# Side-chain substitutions in a nanobody against a Nitrobacter DUF3658 protein

The target is a DUF3658 domain-containing protein from Nitrobacter.

Target sequence: MITEANLQLEPHDDLNRIILSFVRSDWRKVAFVVGSVLHWYEDRQIKMDDQEIMKKILALIDTKKIESQGDILDWKRSEVRVVQSDS

Starting nanobody, numbered sequentially rather than by an antibody scheme: QVQLQESGGGLVQTGGSLRLSCKASGRDFEDYSMAWSRQAPGKQREFVASIQAFLGFKYYSGSVKGRFTVSRDNAKETVYLQMNDLKPEDSAVYYCAAKEGFGGMRDLEKFTYWGRGTQVTVSS

A model of the two together, with the target as the first chain:
Amino acid sequence: MITEANLQLEPHDDLNRIILSFVRSDWRKVAFVVGSVLHWYEDRQIKMDDQEIMKKILALIDTKKIESQGDILDWKRSEVRVVQSDS
Amino acid sequence: QVQLQESGGGLVQTGGSLRLSCKASGRDFEDYSMAWSRQAPGKQREFVASIQAFLGFKYYSGSVKGRFTVSRDNAKETVYLQMNDLKPEDSAVYYCAAKEGFGGMRDLEKFTYWGRGTQVTVSS
């Protein structure tokens, strides 16, 4: 089976997309999102810093791609979800 | 401050099994990612296995995958390393380590708390 030479995704260039793949319409703990993203990179043996992930989550919140509740710096007691986009 | 104390090391025959324990004392054990490393005489410290805080994802070096299993019991504040099918090259001092957070699970330089180690010797 021959696949995949056609699309070369750089892991750090795709961080927003990978974060968003773990955020859904239901509220999810920030710890779940951060831990799942870190696992995605660790499983591929690519270094990733949880602070880099958190910077991107904060930027996604600031640009209203996702929304949060709770103290965002307390990852076990804060949550994120996709912004509800009904217009 | 986290303090770590390993136990369960000893002498075992090739093909045998051992279970290492690492008792943590401190606060909020469940928030720590835990790792096992080992160091044989004259060699650099080597990553063996780790278990992520909170979600519990497990990671292994290639040399132990399929033979060793890392686990944790948050109620007992203890991490374990089950070592099966032991080989002479597994002989080393095994160290338990801890860090806050979820990343760098194979990067021992990210682990800030270390135990004093337990000797494992595998005879031919």

Binding has not been measured, and all structures and outcomes described here are computed predictions.

## CDR2 and the surface around target Gly35

Substituting binder glutamine 52 to methionine is expected to strengthen the complex. In CDR2, Gln52 hydrogen-bonds to the backbone of target Gly35, whereas Met52 lies against both Gly35 and His39. Glycine leaves the helix surface open, and a flexible nonpolar chain probably covers it better than an amide. This variant becomes the current lead.

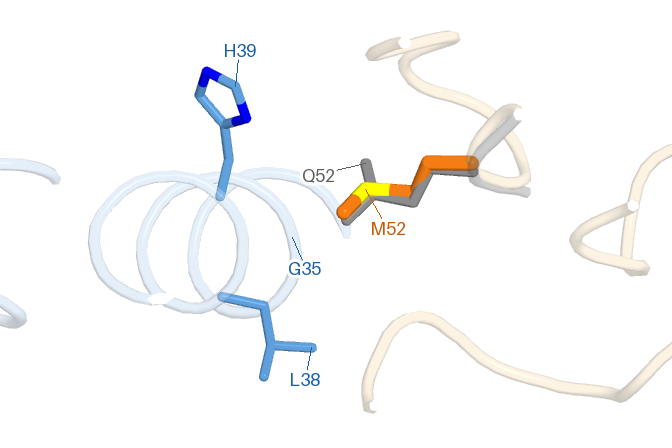
Glutamine 52 to methionine beside target Gly35, Leu38 and His39, with the old side chain gray, the new one orange and target residues blue. Here and below, any dashes link polar atoms that lie close in one sampled model; the text counts only contacts that most of the models share.

The variant combining leucine 55 to tyrosine with phenylalanine 102 to tryptophan loses predicted affinity and is dropped. Binder Leu55 covers target Phe32 and Gly35, while Phe102, in CDR3, meets target Ala31, Val34, Gly35, Leu38 and Trp75. Neither replacement is placed reliably. Crowding is plausible, but the two effects cannot be separated.

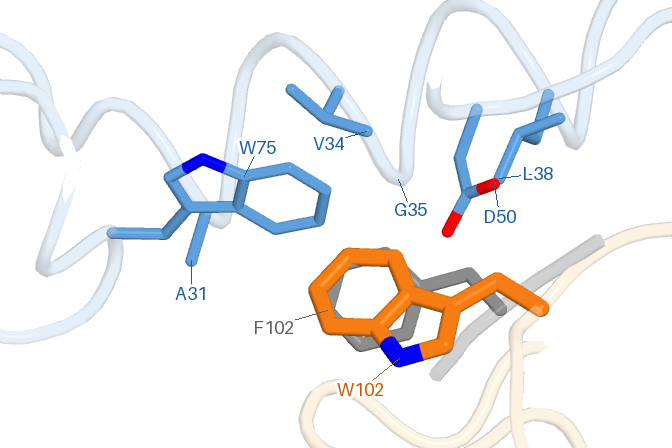
Phenylalanine 102 to tryptophan among target Ala31, Val34, Gly35, Leu38, Asp50 and Trp75.

## The flanks at target Lys76 and Glu42

With glutamate 30 to aspartate, the binder's predicted affinity stays about where it was. Although this CDR1 residue pairs with target Lys76 in the starting design, neither acid holds a stable contact here, so shortening it apparently costs little. Glu30 is retained.

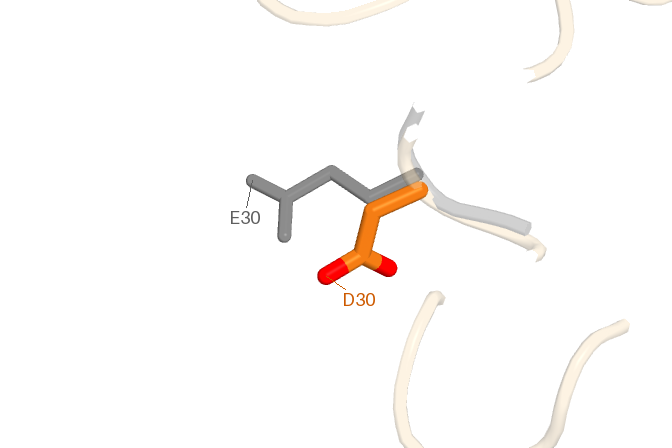
Glutamate 30 to aspartate, with no target residue near enough to draw.

In the arginine 106 to isoleucine variant, the modelled interaction is greatly weakened. Arg106, in CDR3, forms a salt bridge with target Glu42, while the position of Ile106 is uncertain. A short hydrocarbon offers the carboxylate no partner, which may explain the loss. Arg106 stays.

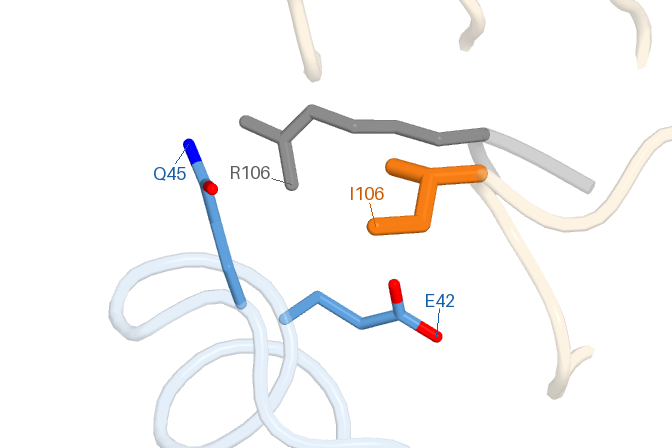
Arginine 106 to isoleucine near target Glu42 and Gln45.

The methionine 105 to histidine form is predicted to grip the target far less tightly and is set aside. Binder Met105 rests against target Glu42 and hydrogen-bonds to it through its own backbone. His105 has no well-defined placement, suggesting that a rigid, polar ring cannot reproduce this fit.

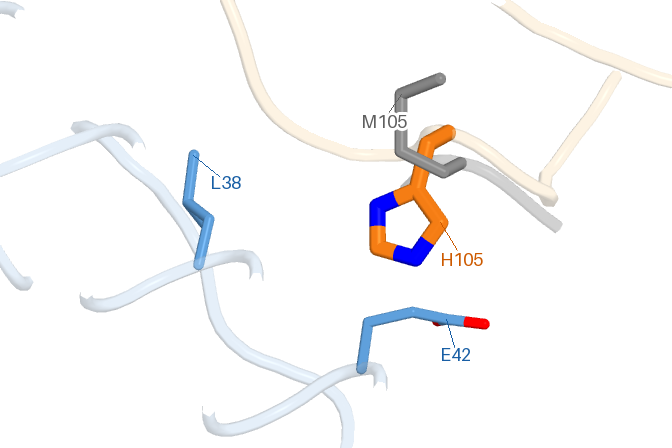
Methionine 105 to histidine beside target Leu38 and Glu42.

Computed against the current lead, phenylalanine 57 to glycine together with methionine 105 to arginine is strongly negative for binding. The pair removes the CDR2 ring that leans on target His39 and the methionine beside target Glu42, and neither new residue can be located with confidence. Either loss could be responsible, and neither substitution is kept.

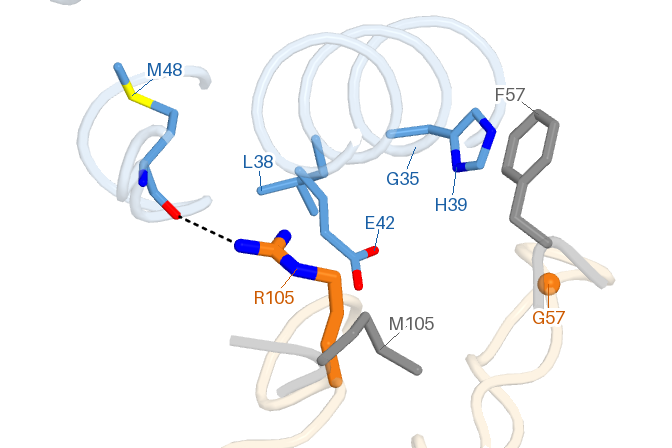
Methionine 105 to arginine and phenylalanine 57 to glycine, with target Gly35, Leu38, His39, Glu42 and Met48.

## The patch beside target Trp75 and Lys76

Changing phenylalanine 102 to methionine is expected to strengthen the complex. Binder Met102 keeps the packing with target Ala31, Val34, Gly35 and Trp75 but gives up Leu38. The contacts alone do not explain the gain, though a pliable chain may settle into this nonpolar patch with less strain. Met102 joins the current lead.

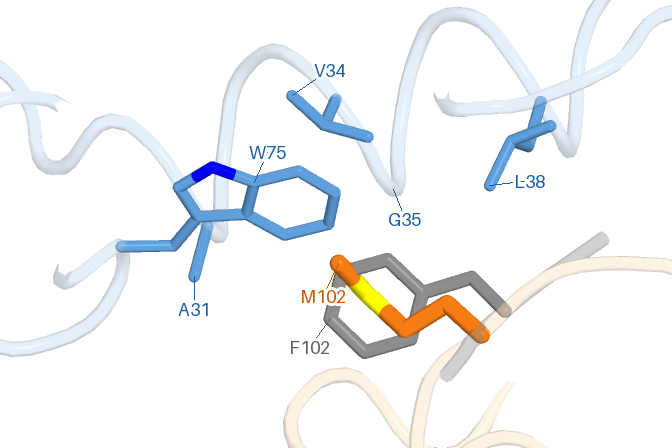
Phenylalanine 102 to methionine among target Ala31, Val34, Gly35, Leu38 and Trp75.

The variant carrying glutamate 30 to aspartate and methionine 102 to leucine loses predicted affinity and is discarded. Binder Asp30 gives up a marginal contact with target Lys76, while Leu102 loses target Trp75 and only grazes Ala31, Val34, Gly35 and Leu38. Because Asp30 alone is neutral in the earlier lead, the shorter, branched leucine is the likelier cause.

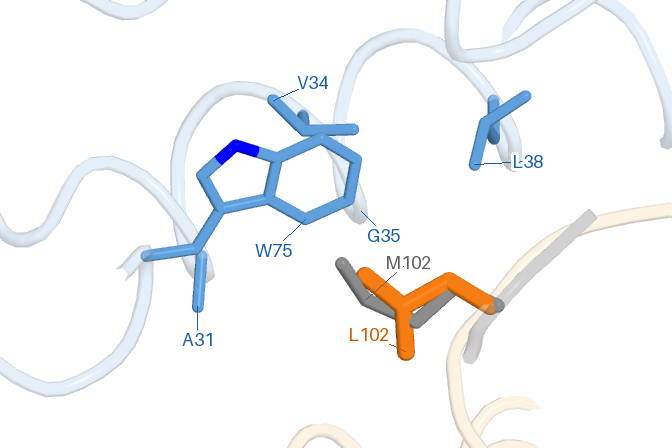
Methionine 102 to leucine among target Ala31, Val34, Gly35, Leu38 and Trp75.

With aspartate 31 to asparagine, computed affinity is essentially unchanged. The salt bridge from this CDR1 residue to target Lys76 becomes a hydrogen bond, so a neutral polar partner seems sufficient. The current lead keeps Asp31.

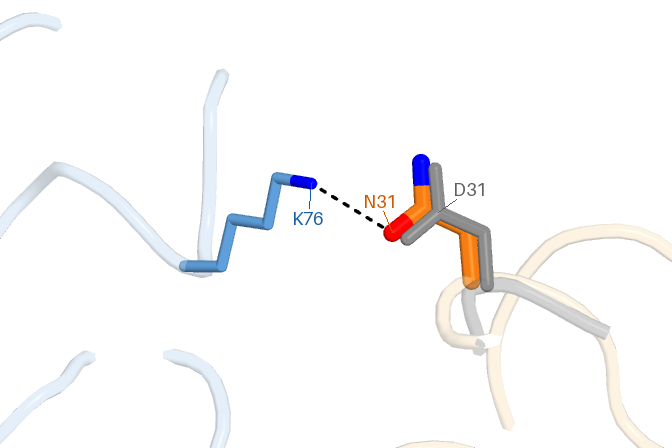
Aspartate 31 to asparagine beside target Lys76.

## CDR3 and the acidic stretch from target Glu42 to Asp50

In the lysine 99 to arginine variant, the predicted interaction is preserved. Neither side chain engages the target steadily. Binder Arg106 gains a hydrogen bond to the backbone of target Glu42 without evident benefit, and the variant is not adopted.

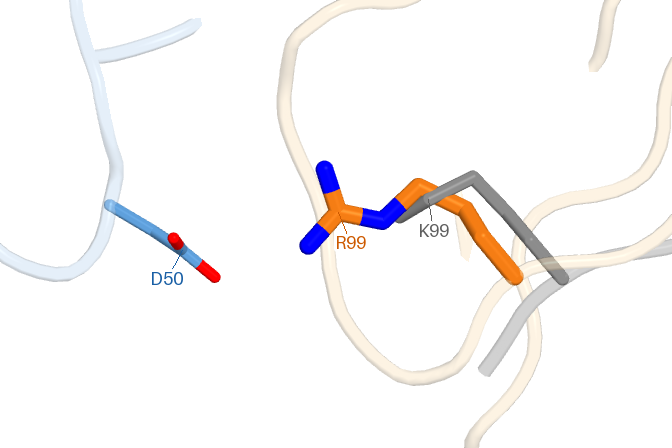
Lysine 99 to arginine near target Asp50.

The arginine 106 to asparagine form is modelled to hold the target less tightly and is rejected. The salt bridge to target Glu42 dwindles to a glancing contact. Taken with the isoleucine result, this suggests that the position needs positive charge, reach or both.

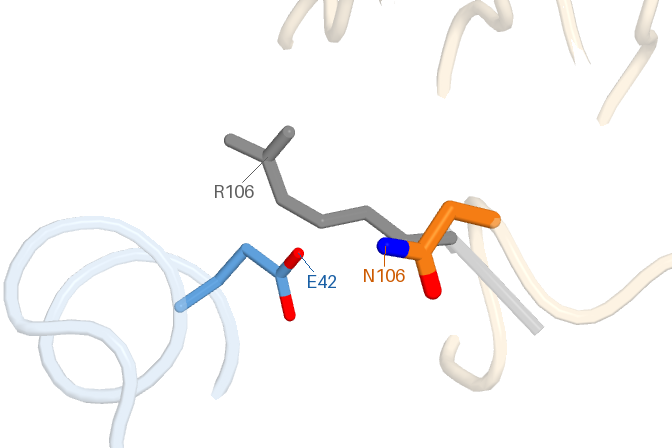
Arginine 106 to asparagine beside target Glu42.

Computed against the current lead, lysine 99 to arginine with glycine 103 to proline is strongly positive for binding, and both are carried forward. Arg99 now forms a salt bridge with target Asp50. Where Gly103 only brushes target Leu38, Pro103 also skims Glu42, Met48, Asp49 and Asp50. Elsewhere, binder Met52 reaches target Leu38, and the backbone of binder Met102 hydrogen-bonds to target Asp50, including its main chain.

Since Arg99 alone changes little, the gain appears to require proline, whose ring may restrict CDR3 to a shape that presents these groups to the target. Proline without Arg99 is untested.

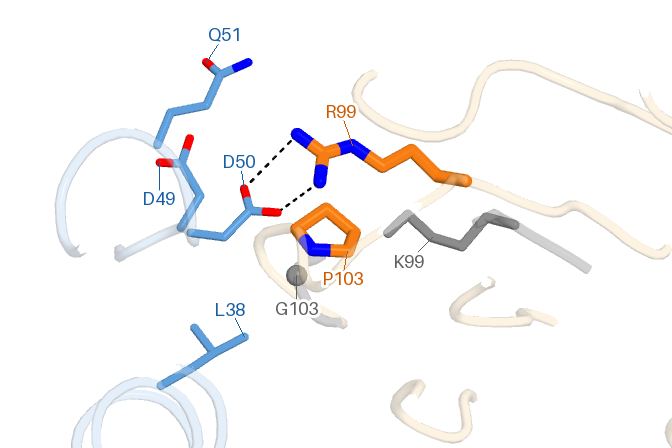
Glycine 103 to proline and lysine 99 to arginine, with target Leu38, Asp49, Asp50 and Gln51.

Substituting proline 103 to asparagine is expected to weaken the complex. Asn103 replaces proline's light contacts with hydrogen bonds to target Asp49 and Asp50 and packing against the latter. However, the binder loses the Arg99 salt bridge, the main-chain pairing of Met102 with target Asp50, and the Met52 contact with target Leu38. Pro103 is retained, its apparent role in shaping the loop outweighing the new local bonds.

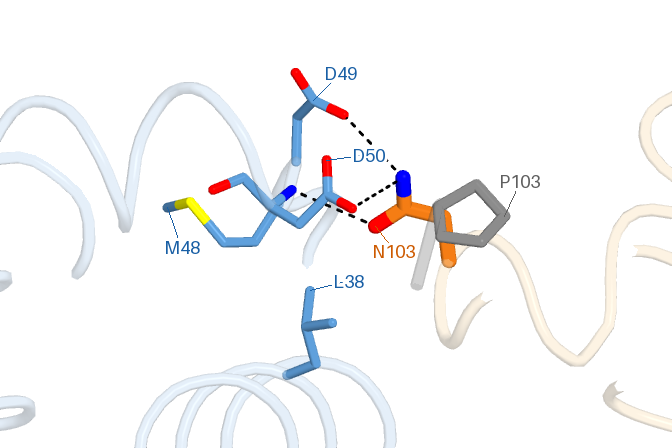
Proline 103 to asparagine among target Leu38, Met48, Asp49 and Asp50.

## Packing against target Lys76, Glu42 and Lys47

The phenylalanine 54 to glutamate variant loses predicted affinity and is not kept. In CDR2, Glu54 still lies against target Ala31 and Lys76 and adds a salt bridge to the lysine. That bond probably fails to repay the cost of removing the ring and partly burying a charge.

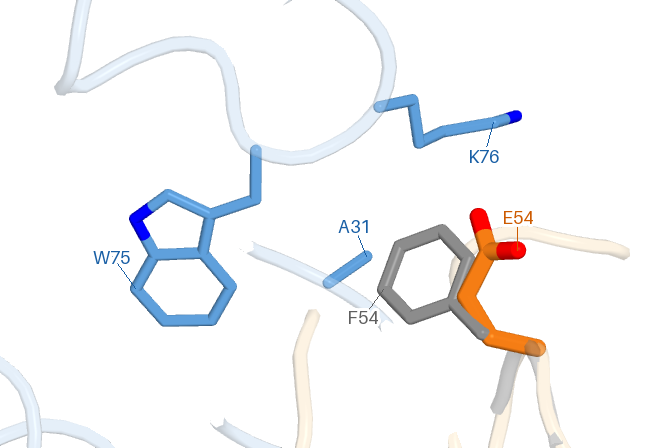
Phenylalanine 54 to glutamate beside target Ala31, Trp75 and Lys76.

With methionine 105 to isoleucine, predicted affinity falls sharply. Ile105 preserves the hydrogen bond from its backbone to target Glu42 but no longer nestles against that residue. Hydrophobicity alone seems insufficient, and every replacement tried here is consistent with a need for a neutral, unbranched chain. Met105 stays.

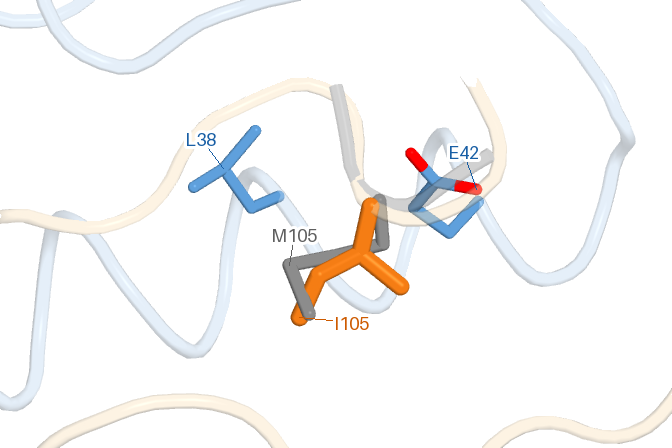
Methionine 105 to isoleucine beside target Leu38 and Glu42.

In the variant pairing phenylalanine 54 to tryptophan with aspartate 107 to glutamine, the modelled interaction is about as strong as before. Trp54 adds target Trp75 to the existing Ala31 and Lys76 contacts. In CDR3, Gln107 turns a faint contact with target Lys47 into packing and hydrogen-bonds to the backbone of target Met48. Why these additions bring no net gain is unclear, and the current lead stands.

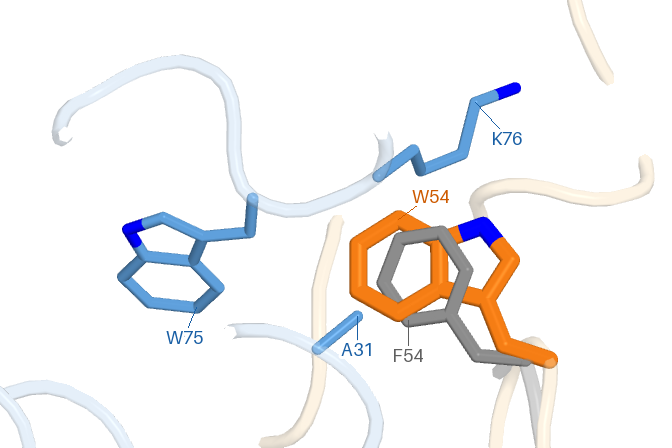
Phenylalanine 54 to tryptophan beside target Ala31, Trp75 and Lys76.

## The interface as a whole

The best design carries glutamine 52 to methionine, lysine 99 to arginine, phenylalanine 102 to methionine and glycine 103 to proline. It is predicted to bind far better than the starting nanobody, with a confidently modelled interface.

Final sequence: QVQLQESGGGLVQTGGSLRLSCKASGRDFEDYSMAWSRQAPGKQREFVASIMAFLGFKYYSGSVKGRFTVSRDNAKETVYLQMNDLKPEDSAVYYCAAREGMPGMRDLEKFTYWGRGTQVTVSS

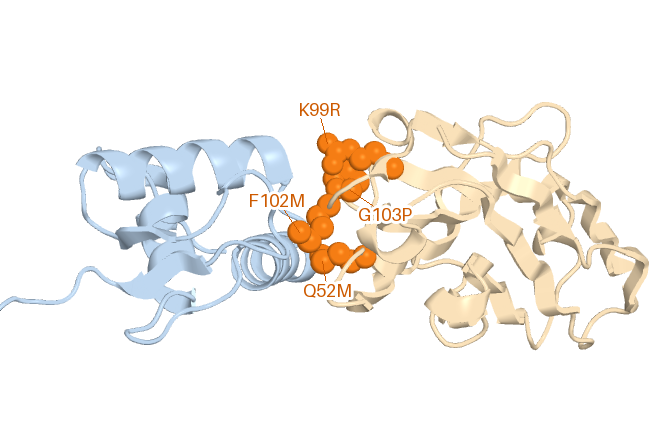
The final complex, with the target pale blue, the binder pale orange and side chains that differ from the start as orange spheres.

The predictions favor nonpolar cover along the target helix from Ala31 to His39, with flexible methionines at binder positions 52 and 102 and an aromatic ring at 54. Binder Leu55, Phe57 and Tyr59 complete this surface, although none is tested alone. At target Glu42, they favor binder Met105 for packing and Arg106 for charge. At target Asp50, they favor binder Arg99 together with Pro103. The CDR1 acids facing target Lys76 each tolerate a conservative substitution.

The changes to avoid, on the same computed evidence, are replacing Met105, shortening and neutralizing Arg106, placing an acid at 54, and trading Pro103 for extra hydrogen bonds. Leucine at 102 and joint enlargement of 55 and 102 also look unfavorable. For this target, side-chain fit and loop shape appear to matter more than added contacts.